# Mutating a minibinder against a UspA domain protein

The target is a UspA domain protein from the TACK group.

Target sequence: MYKAILVPHAGTPAGDNALKHAIHAAKNSSAKIIILHIIEEIQRPPISFGLAESEREKIFDSIKDANESIRQEMEKVMEKLSQQCNDESIETKVKVEMGDAAEIILDTIQNENIDLVVMAKRRKLKGVKKLLSLGSVSRKVVENVTCPVILLDVDNT

Starting binder: SKEKEKLVEALKDAVIKKVVEFMKKYLFFEYAKEAEEEDDDDDDDDDDERRRGRRRLVQLLFFLILILILLLIRLIARANQ

Co-folded model of the target and the binder:
């Protein structure tokens, strides 16, 4: 019986499919769903030759503000997605985080006591190499979790 | 010359904000495009690592452009001394 289901959602149709599966599992077990979206932040320049210290500080501050604005906008998007869960009377939490996706997924599993992960994965190369070509995020999650993981978007049928 | 220096700093501020705003719009546009596209499963270009790498290269291009513009502003300001 699941109590807390994590759905990493990239804002794609594959993520929508993962959410559908999580909703089905949650209805059967009265679990809550945590929708996790991970965004790439605007990076600071690694080298800034020729820039004054004040110019660098202005750039860093502007990047920080822009990254916060991106996070807030994506929170609105994910909150609209959570309406599907609310329509099914499923307790839902939305989290939008910035950083390394695998690390954030693994941290969330511990911090929210997740006991099922339902996530999409990207299709790898066609043919014989599918099993050898898991995306780095899916691989790191599978290698490091202690709870069940459902990986969607691999179609052998 | 105090007014000139204030104008140059305001121009630098405006350029920085505008370039970062373009970076923000680019990333948001890429996320929105990914959410709307259901392109075929046969496309090997859907690798998350390839998309992230492309986005990082575009961000570096924005930074190079920003640095060049700021250097140009400084060069013009010195020439008017």
């Amino acid at each position: 019986m699941y109590k807390a289901i994590l759905v990493p959602h990239a804002g794609t149709p594959a993520g929508d499919n993962a959410l559908k599966h999580a909703i089905h599992a949650a209805k059967n077990s009265s679990a809550k769903i945590i929708i996790l979206h991970i965004i790439e932040e605007i990076q600071r320049p690694p080298i800034s030759f020729g820039l004054a210290e004040s110019e660098r500080e202005k750039i860093f501050d502007s990047i920080k503000d822009a990254n916060e604005s991106i996070r807030q906008e994506m929170e609105k998007v994910m909150e609209k997605l959570s309406q599907q869960c609310n329509d099914e009377s499923i307790e839902t939490k939305v989290k939008v985080e910035m950083g390394d996706a695998a690390e954030i997924i693994l941290d969330t599993i511990q911090n929210e006591n997740i006991d099922l992960v339902v996530m999409a994965k990207r299709r790898k190369l066609k043919g014989v190499k599918k099993l050898l070509s898991l995306g780095s995020v899916s691989r790191k999650v599978v290698e490091n979790v202690t709870c069940p993981v459902i990986l969607l978007d691999v179609d052998n049928t | 010359s105090k007014e000139k220096e204030k104008l140059v700093e305001a121009l630098k501020d405006a350029v920085i904000k505008k370039v970062v705003e373009f970076m923000k719009k680019y990333l948001f546009f890429e996320y929105a495009k990914e959410a709307e596209e259901e392109d075929d499963d046969d496309d090997d270009d859907d690798d998350d690592e390839r998309r992230r790498g492309r986005r990082r290269l575009v961000q570096l291009l924005f930074f190079l452009i920003l640095i060049l513009i700021l250097l140009l502003i400084r060069l013009i300001a010195r020439a008017n001394q």

All structures and binding outcomes here are predictions from modelled complexes, not measurements.

## F63Q + R74Q

Binder F63 lay against target Q43, R44, P45 and I63, while R74 bonded to the target's G50 backbone and E55. The mutant ranked lower than the starting template. Q63 hydrogen-bonded to the Q43 backbone but lost R44 and I63, and Q74 only grazed E55. Losing the ring's broad nonpolar surface may have mattered, though neither mutation was tested alone.

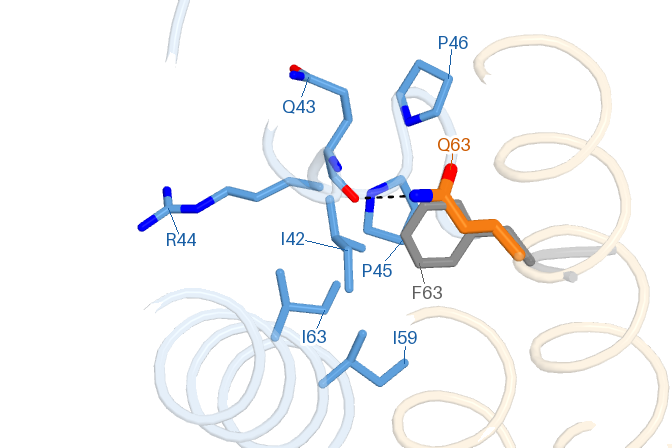
F63Q beside target Q43, R44, P45 and I63, with the old side chain gray, the new one orange and target residues blue. The close-ups each come from a single predicted structure, whose polar contacts are dashed; only those that persist from model to model count as bonds in the text.

## K24A + E38P + Q59L

Binder K24 hydrogen-bonded to target S69 and touched I70, Q59 bonded to the target's Q43 backbone, and E38 had no steady partner. Predicted affinity held level, so the template stayed. A24 still reached I70 and L59 brushed I42, suggesting that the lost hydrogen bonds contributed little.

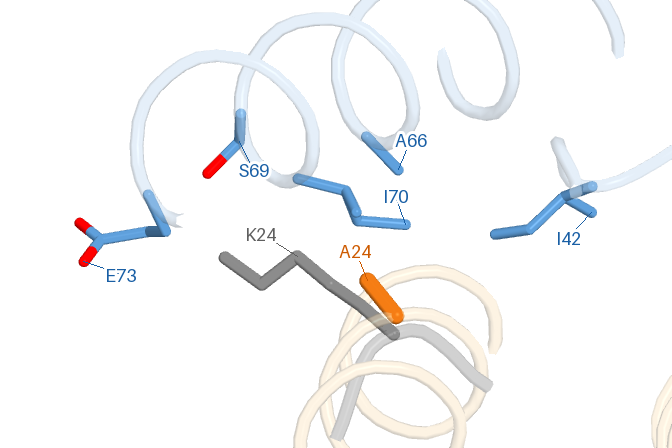
K24A near target S69 and I70.

## Y31H + D41P + L71K

Binder Y31 touched target I39 and bonded to the E40 backbone, loop residue D41 had no lasting contact, and L71 skimmed target G50. The modelled interaction became much stronger, and this mutant became the template.

H31 hydrogen-bonded to target E40, P41 met K126 and K129, and K71 settled against G50. Binder E34 and E38 also engaged the target's basic loop, at R123, K124 and K126. Proline may have stiffened the binder's loop in a useful shape, but no mutation can be credited individually.

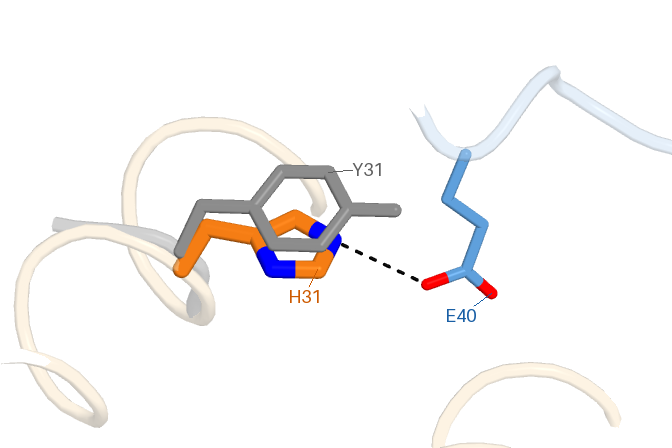
Y31H beside target E40, with the old binder laid onto the new pose.

## M23Y + L27N + D48W

Binder M23 and L27 both rested on target I42, and D48 formed a salt bridge with target R123. The mutant ranked far lower and was dropped. It could not be placed reliably on the target, leaving no contacts to interpret. Disturbed packing around I42 and the loss of an acid are both plausible causes.

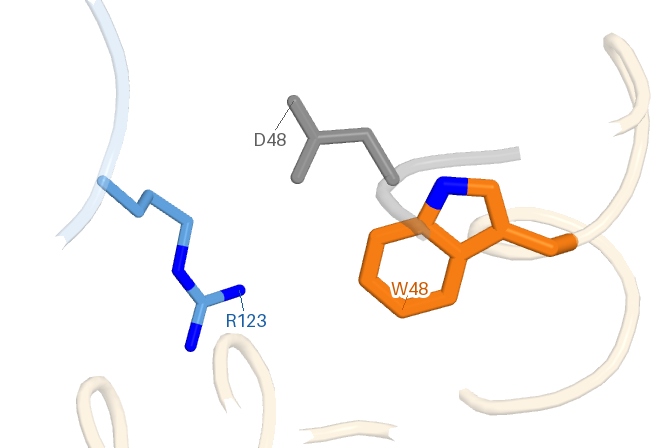
D48W near target R123, with the mutant laid onto the template's pose.

## I16L + D48Y

Binder I16 sat against target K58 and I59, and D48 paired with target R123. Predicted affinity fell sharply, leaving the template in place. L16 added target S62 and Y48 met V137, but the pose shifted, breaking binder contacts from V20 to I63, H31 to E40 and E34 to R123. Either reshaping position 16 or putting a ring at 48 could have displaced the binder.

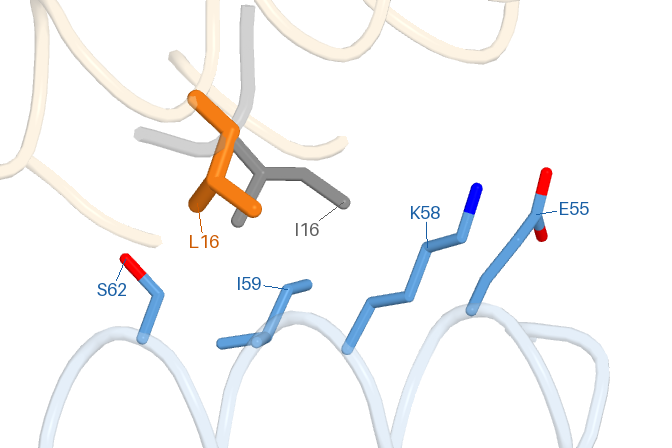
I16L among target K58, I59 and S62.

## F28L + D43F

Binder F28 covered target I70, E73 and M74, while loop residue D43 had no steady partner. The pair was predicted to stabilize the complex and was carried forward. L28 kept only I70, and F43 lay against target R122. In a shifted pose, binder H31 traded E40 for target H37 and I39. The smaller leucine may have let the helix reseat, or the ring may have suited arginine's flat face.

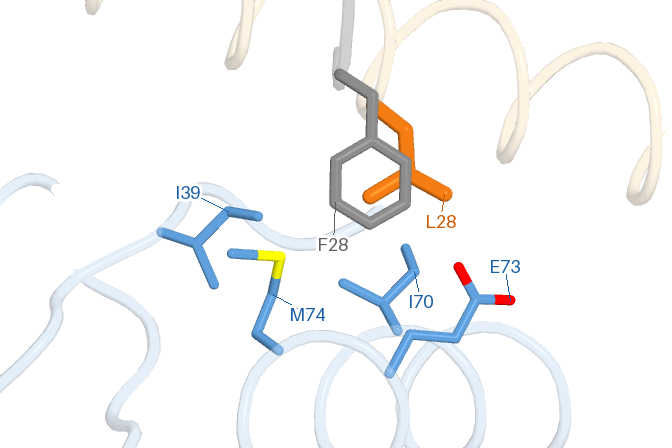
F28L beside target I70, E73 and M74.

## K12E + D39Y + L64F

Binder K12 formed a salt bridge with target E55, D39 grazed target P13 and A14, and L64 made no regular contact. The ranking hardly moved, and the template was kept. E12 faced a like charge, both new rings made only glancing contacts, and binder E9 and R74 lost their salt bridges. Those charge pairs may be dispensable, unless a new contact from binder F63 to target F49 compensated.

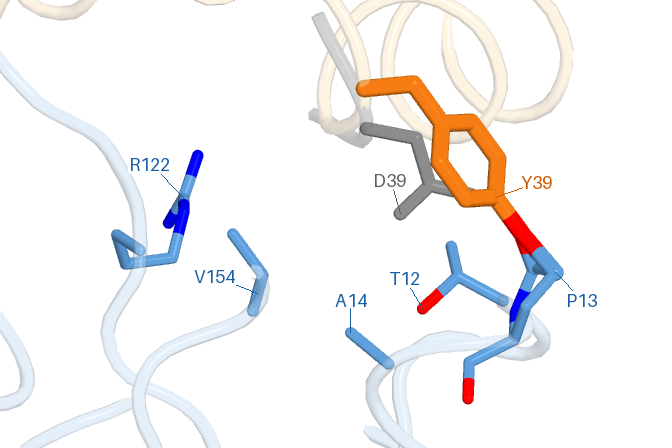
D39Y near target T12, P13 and A14.

## A10E + L27M

Binder A10 was clear of the target, and L27 touched target E41 and I42. The modelled interaction was essentially unchanged, so neither mutation was adopted. E10 found no partner and M27 moved to target E40, suggesting room for another nonpolar chain at 27.

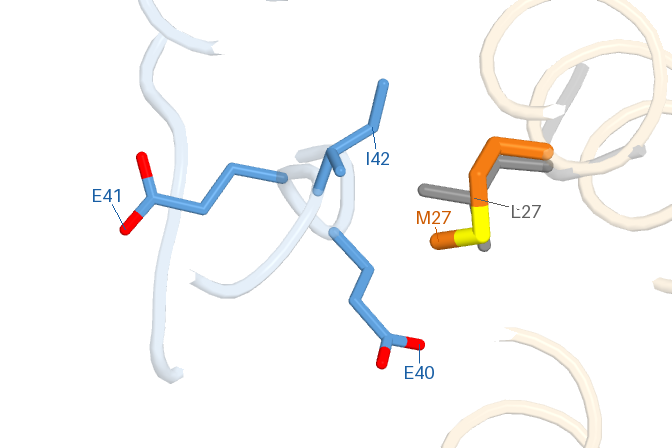
L27M beside target E40, E41 and I42.

## I16W + K24A

Binder I16 contacted target K58 and I59, while K24 engaged target S69, I70 and E73. This mutant was predicted to bind far more weakly and was discarded. W16 retained only I59, A24 only I70, and binder R74 lost its bond to target G50. Since K24A had been tolerated earlier, the bulky tryptophan is the likelier cause, although K24 had since acquired a salt bridge with E73.

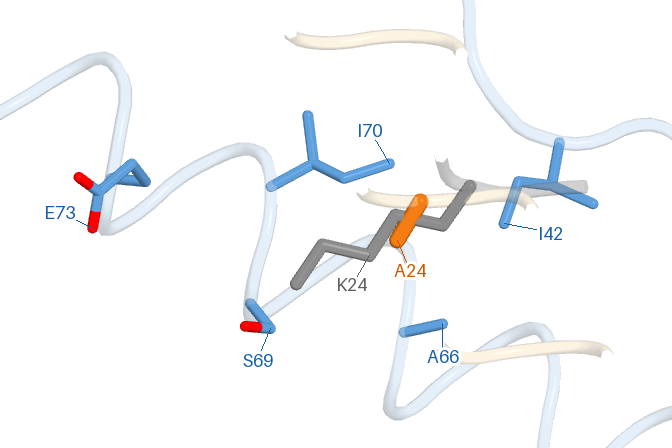
K24A near target S69, I70 and E73.

## E30R + D39E

Binder E30 had no steady contact, and D39 just reached target P13 and A14. Predicted affinity rose, making this the new template. E39 nestled against target T12, P13 and A14, hydrogen-bonding to T12 and the A14 backbone. Glutamate's extra carbon probably brought the acid within reach of this helix start, where backbone amides welcome negative charge. R30 made no steady contact, but an indirect contribution remains possible.

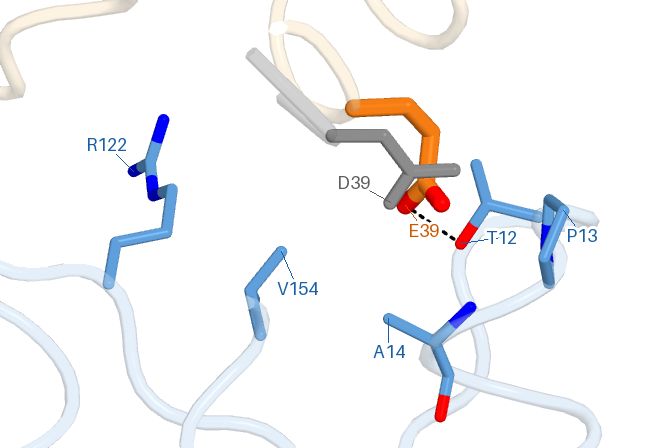
D39E beside target T12, P13 and A14.

## E9W + K12W

Binder E9 and K12 formed salt bridges with target K58 and E55, respectively. The mutations were predicted to destabilize the complex and were not kept. Both tryptophans touched E55, and W9 also met K58, but binder L70 lost E55. Because both bridges had been lost before without penalty, the bulk of the rings seems the better explanation.

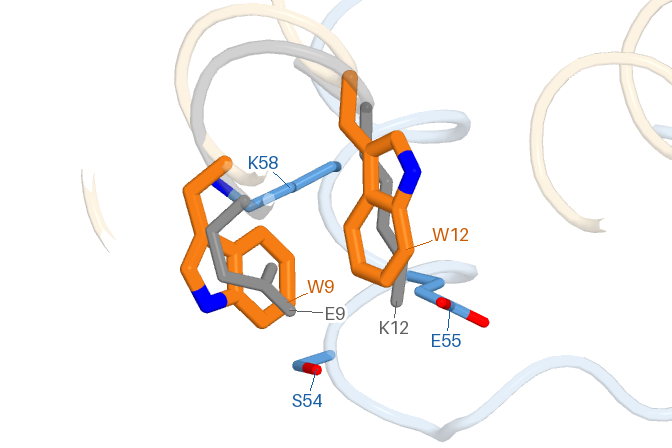
E9W + K12W facing target E55 and K58.

## K12L + R56Y

Binder K12 paired with target E55, while R56 paired with target E40 and touched Q43. The mutant ranked about level, and the template stood. L12 merely brushed E55, and Y56 brushed P46. Neither salt bridge appeared essential, though binder K71 gained a possibly compensating bond to the target's F49 backbone.

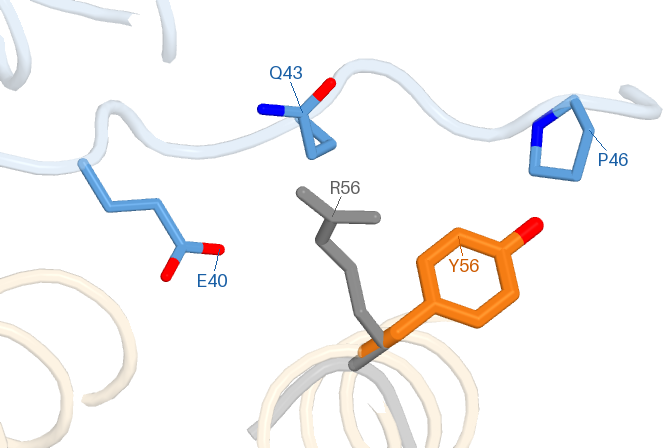
R56Y near target E40, Q43 and P46.

## Q59I + L60Y

Binder Q59 hydrogen-bonded to target E40 and the Q43 backbone, and L60 skimmed target P46. Predicted affinity stayed similar, as the template carried on. The isoleucine lightly touched target I42 and Q43, and Y60 had no steady partner. Glutamine's bonds may do little more than replace bonds to water.

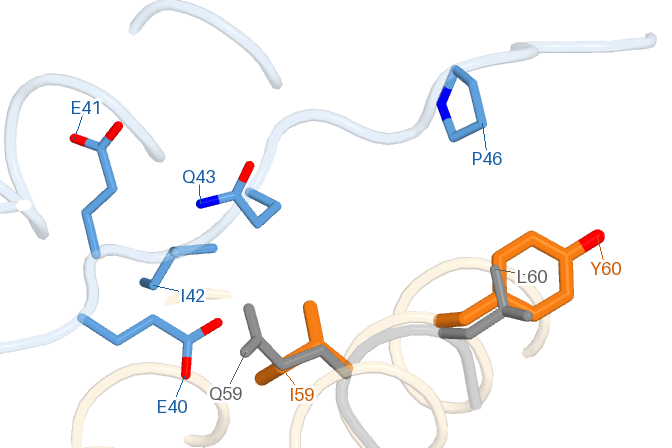
Q59I + L60Y near target I42, Q43 and P46.

## D13E + Q59S

Binder D13 grazed target K58, and Q59 bonded to target E40 and Q43. There was no clear change in predicted binding, and the template was retained. E13 got no firmer hold on K58, and S59 only brushed Q43, again suggesting that position 59 is permissive.

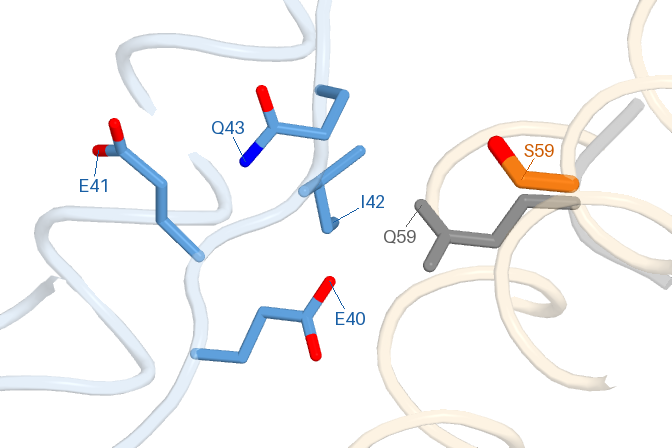
Q59S near target E40 and Q43.

## I16M + E38L + R51Y

Binder I16 lay against target K58 and I59, E38 formed a salt bridge with target R122, and R51 sat near that same positive charge. The modelled interaction weakened, so the mutant was set aside. M16 added target E55, L38 kept little contact with R122, and Y51 had no steady partner. Any relief of repulsion was apparently outweighed by losing the acid or replacing isoleucine.

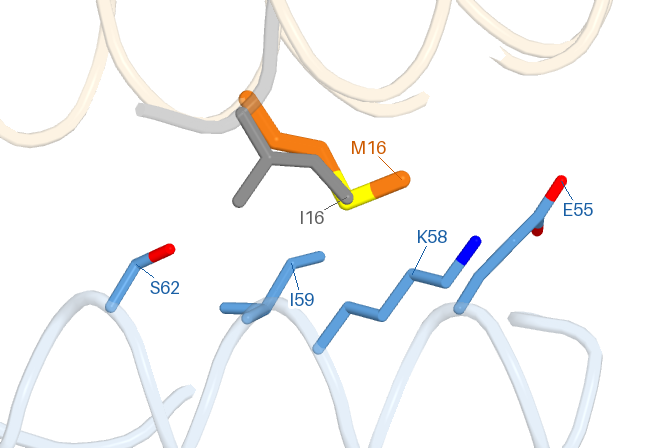
I16M among target E55, K58 and I59.

## M23F + D46Y + K71G

Binder M23 touched target I42, D46 paired with target K124, and K71 rested against target G50. The mutant ranked below the template, which was kept. F23 held on to I42, but Y46 and G71 lost their partners. Removing an acid from beside the basic loop may have been costly, and glycine may have loosened the second helix.

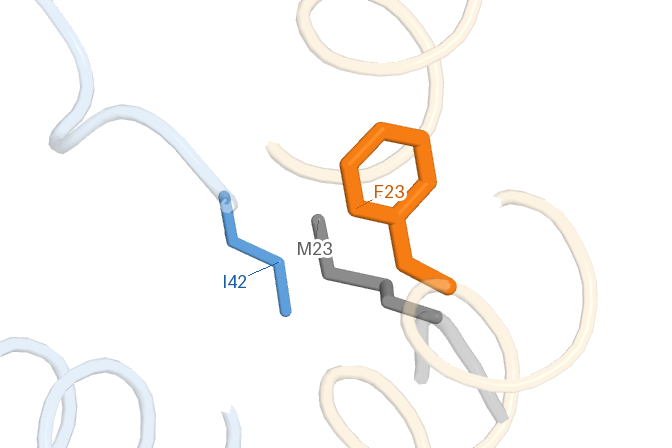
M23F against target I42.

## D48A + F63Y + K71L

Binder D48 by now only grazed target R122, F63 covered target Q43, R44, P45 and I63, and K71 touched target G50. Predicted affinity was about the same, and the template remained. Y63 preserved the ring's contacts and added a bond to the Q43 backbone, A48 had no partner, and L71 skimmed G50. An aromatic ring appears sufficient at 63, with or without a hydroxyl.

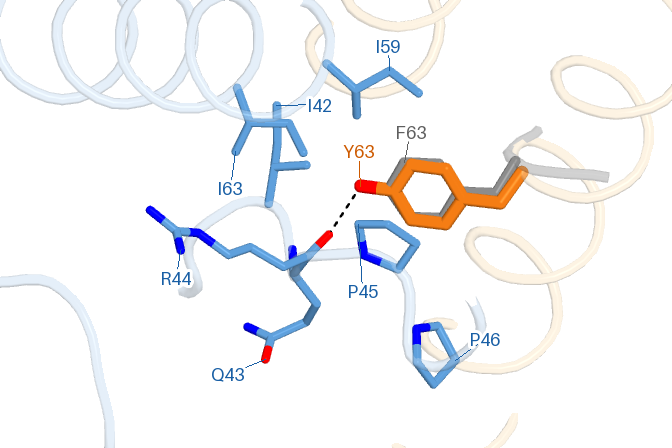
F63Y beside target Q43, R44, P45 and I63.

## What the target wants

The best design carried F28L + E30R + Y31H + D39E + D41P + D43F + L71K. It ranked far above the start, with a confidently predicted interface.

Final binder: SKEKEKLVEALKDAVIKKVVEFMKKYLLFRHAKEAEEEEDPDFDDDDDERRRGRRRLVQLLFFLILILILKLIRLIARANQ

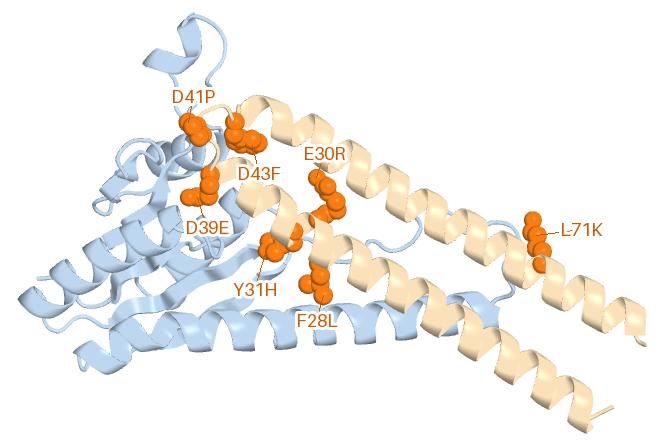
The final complex, with the target pale blue, the binder pale orange and mutated side chains as orange spheres.

The predictions favor a nonpolar core: binder I16, V20, L28 and L66 along the target helix bearing I59, I63 and I70, M23 and L27 on target I42, and phenylalanine or tyrosine at 63 over target Q43 to P45. Isoleucine looks safest at 16, where every replacement came in a lower-ranked mutant, though always with other mutations.

Around that core, they favor binder H31 beside target H37 and I39, glutamate at 39 reaching target T12 and A14, and the acids E38, D45 and D46 facing target R122 and K124. Binder P41, F43 and K71 arrived in improved mutants, but their individual value is unresolved.

Binder positions 12, 56 and 59 tolerated losing their polar contacts. The predictions argue against tryptophan at 16 or at 9 and 12 together, large rings at 48, glutamine at both 63 and 74, and removing the acids at 38 or 46.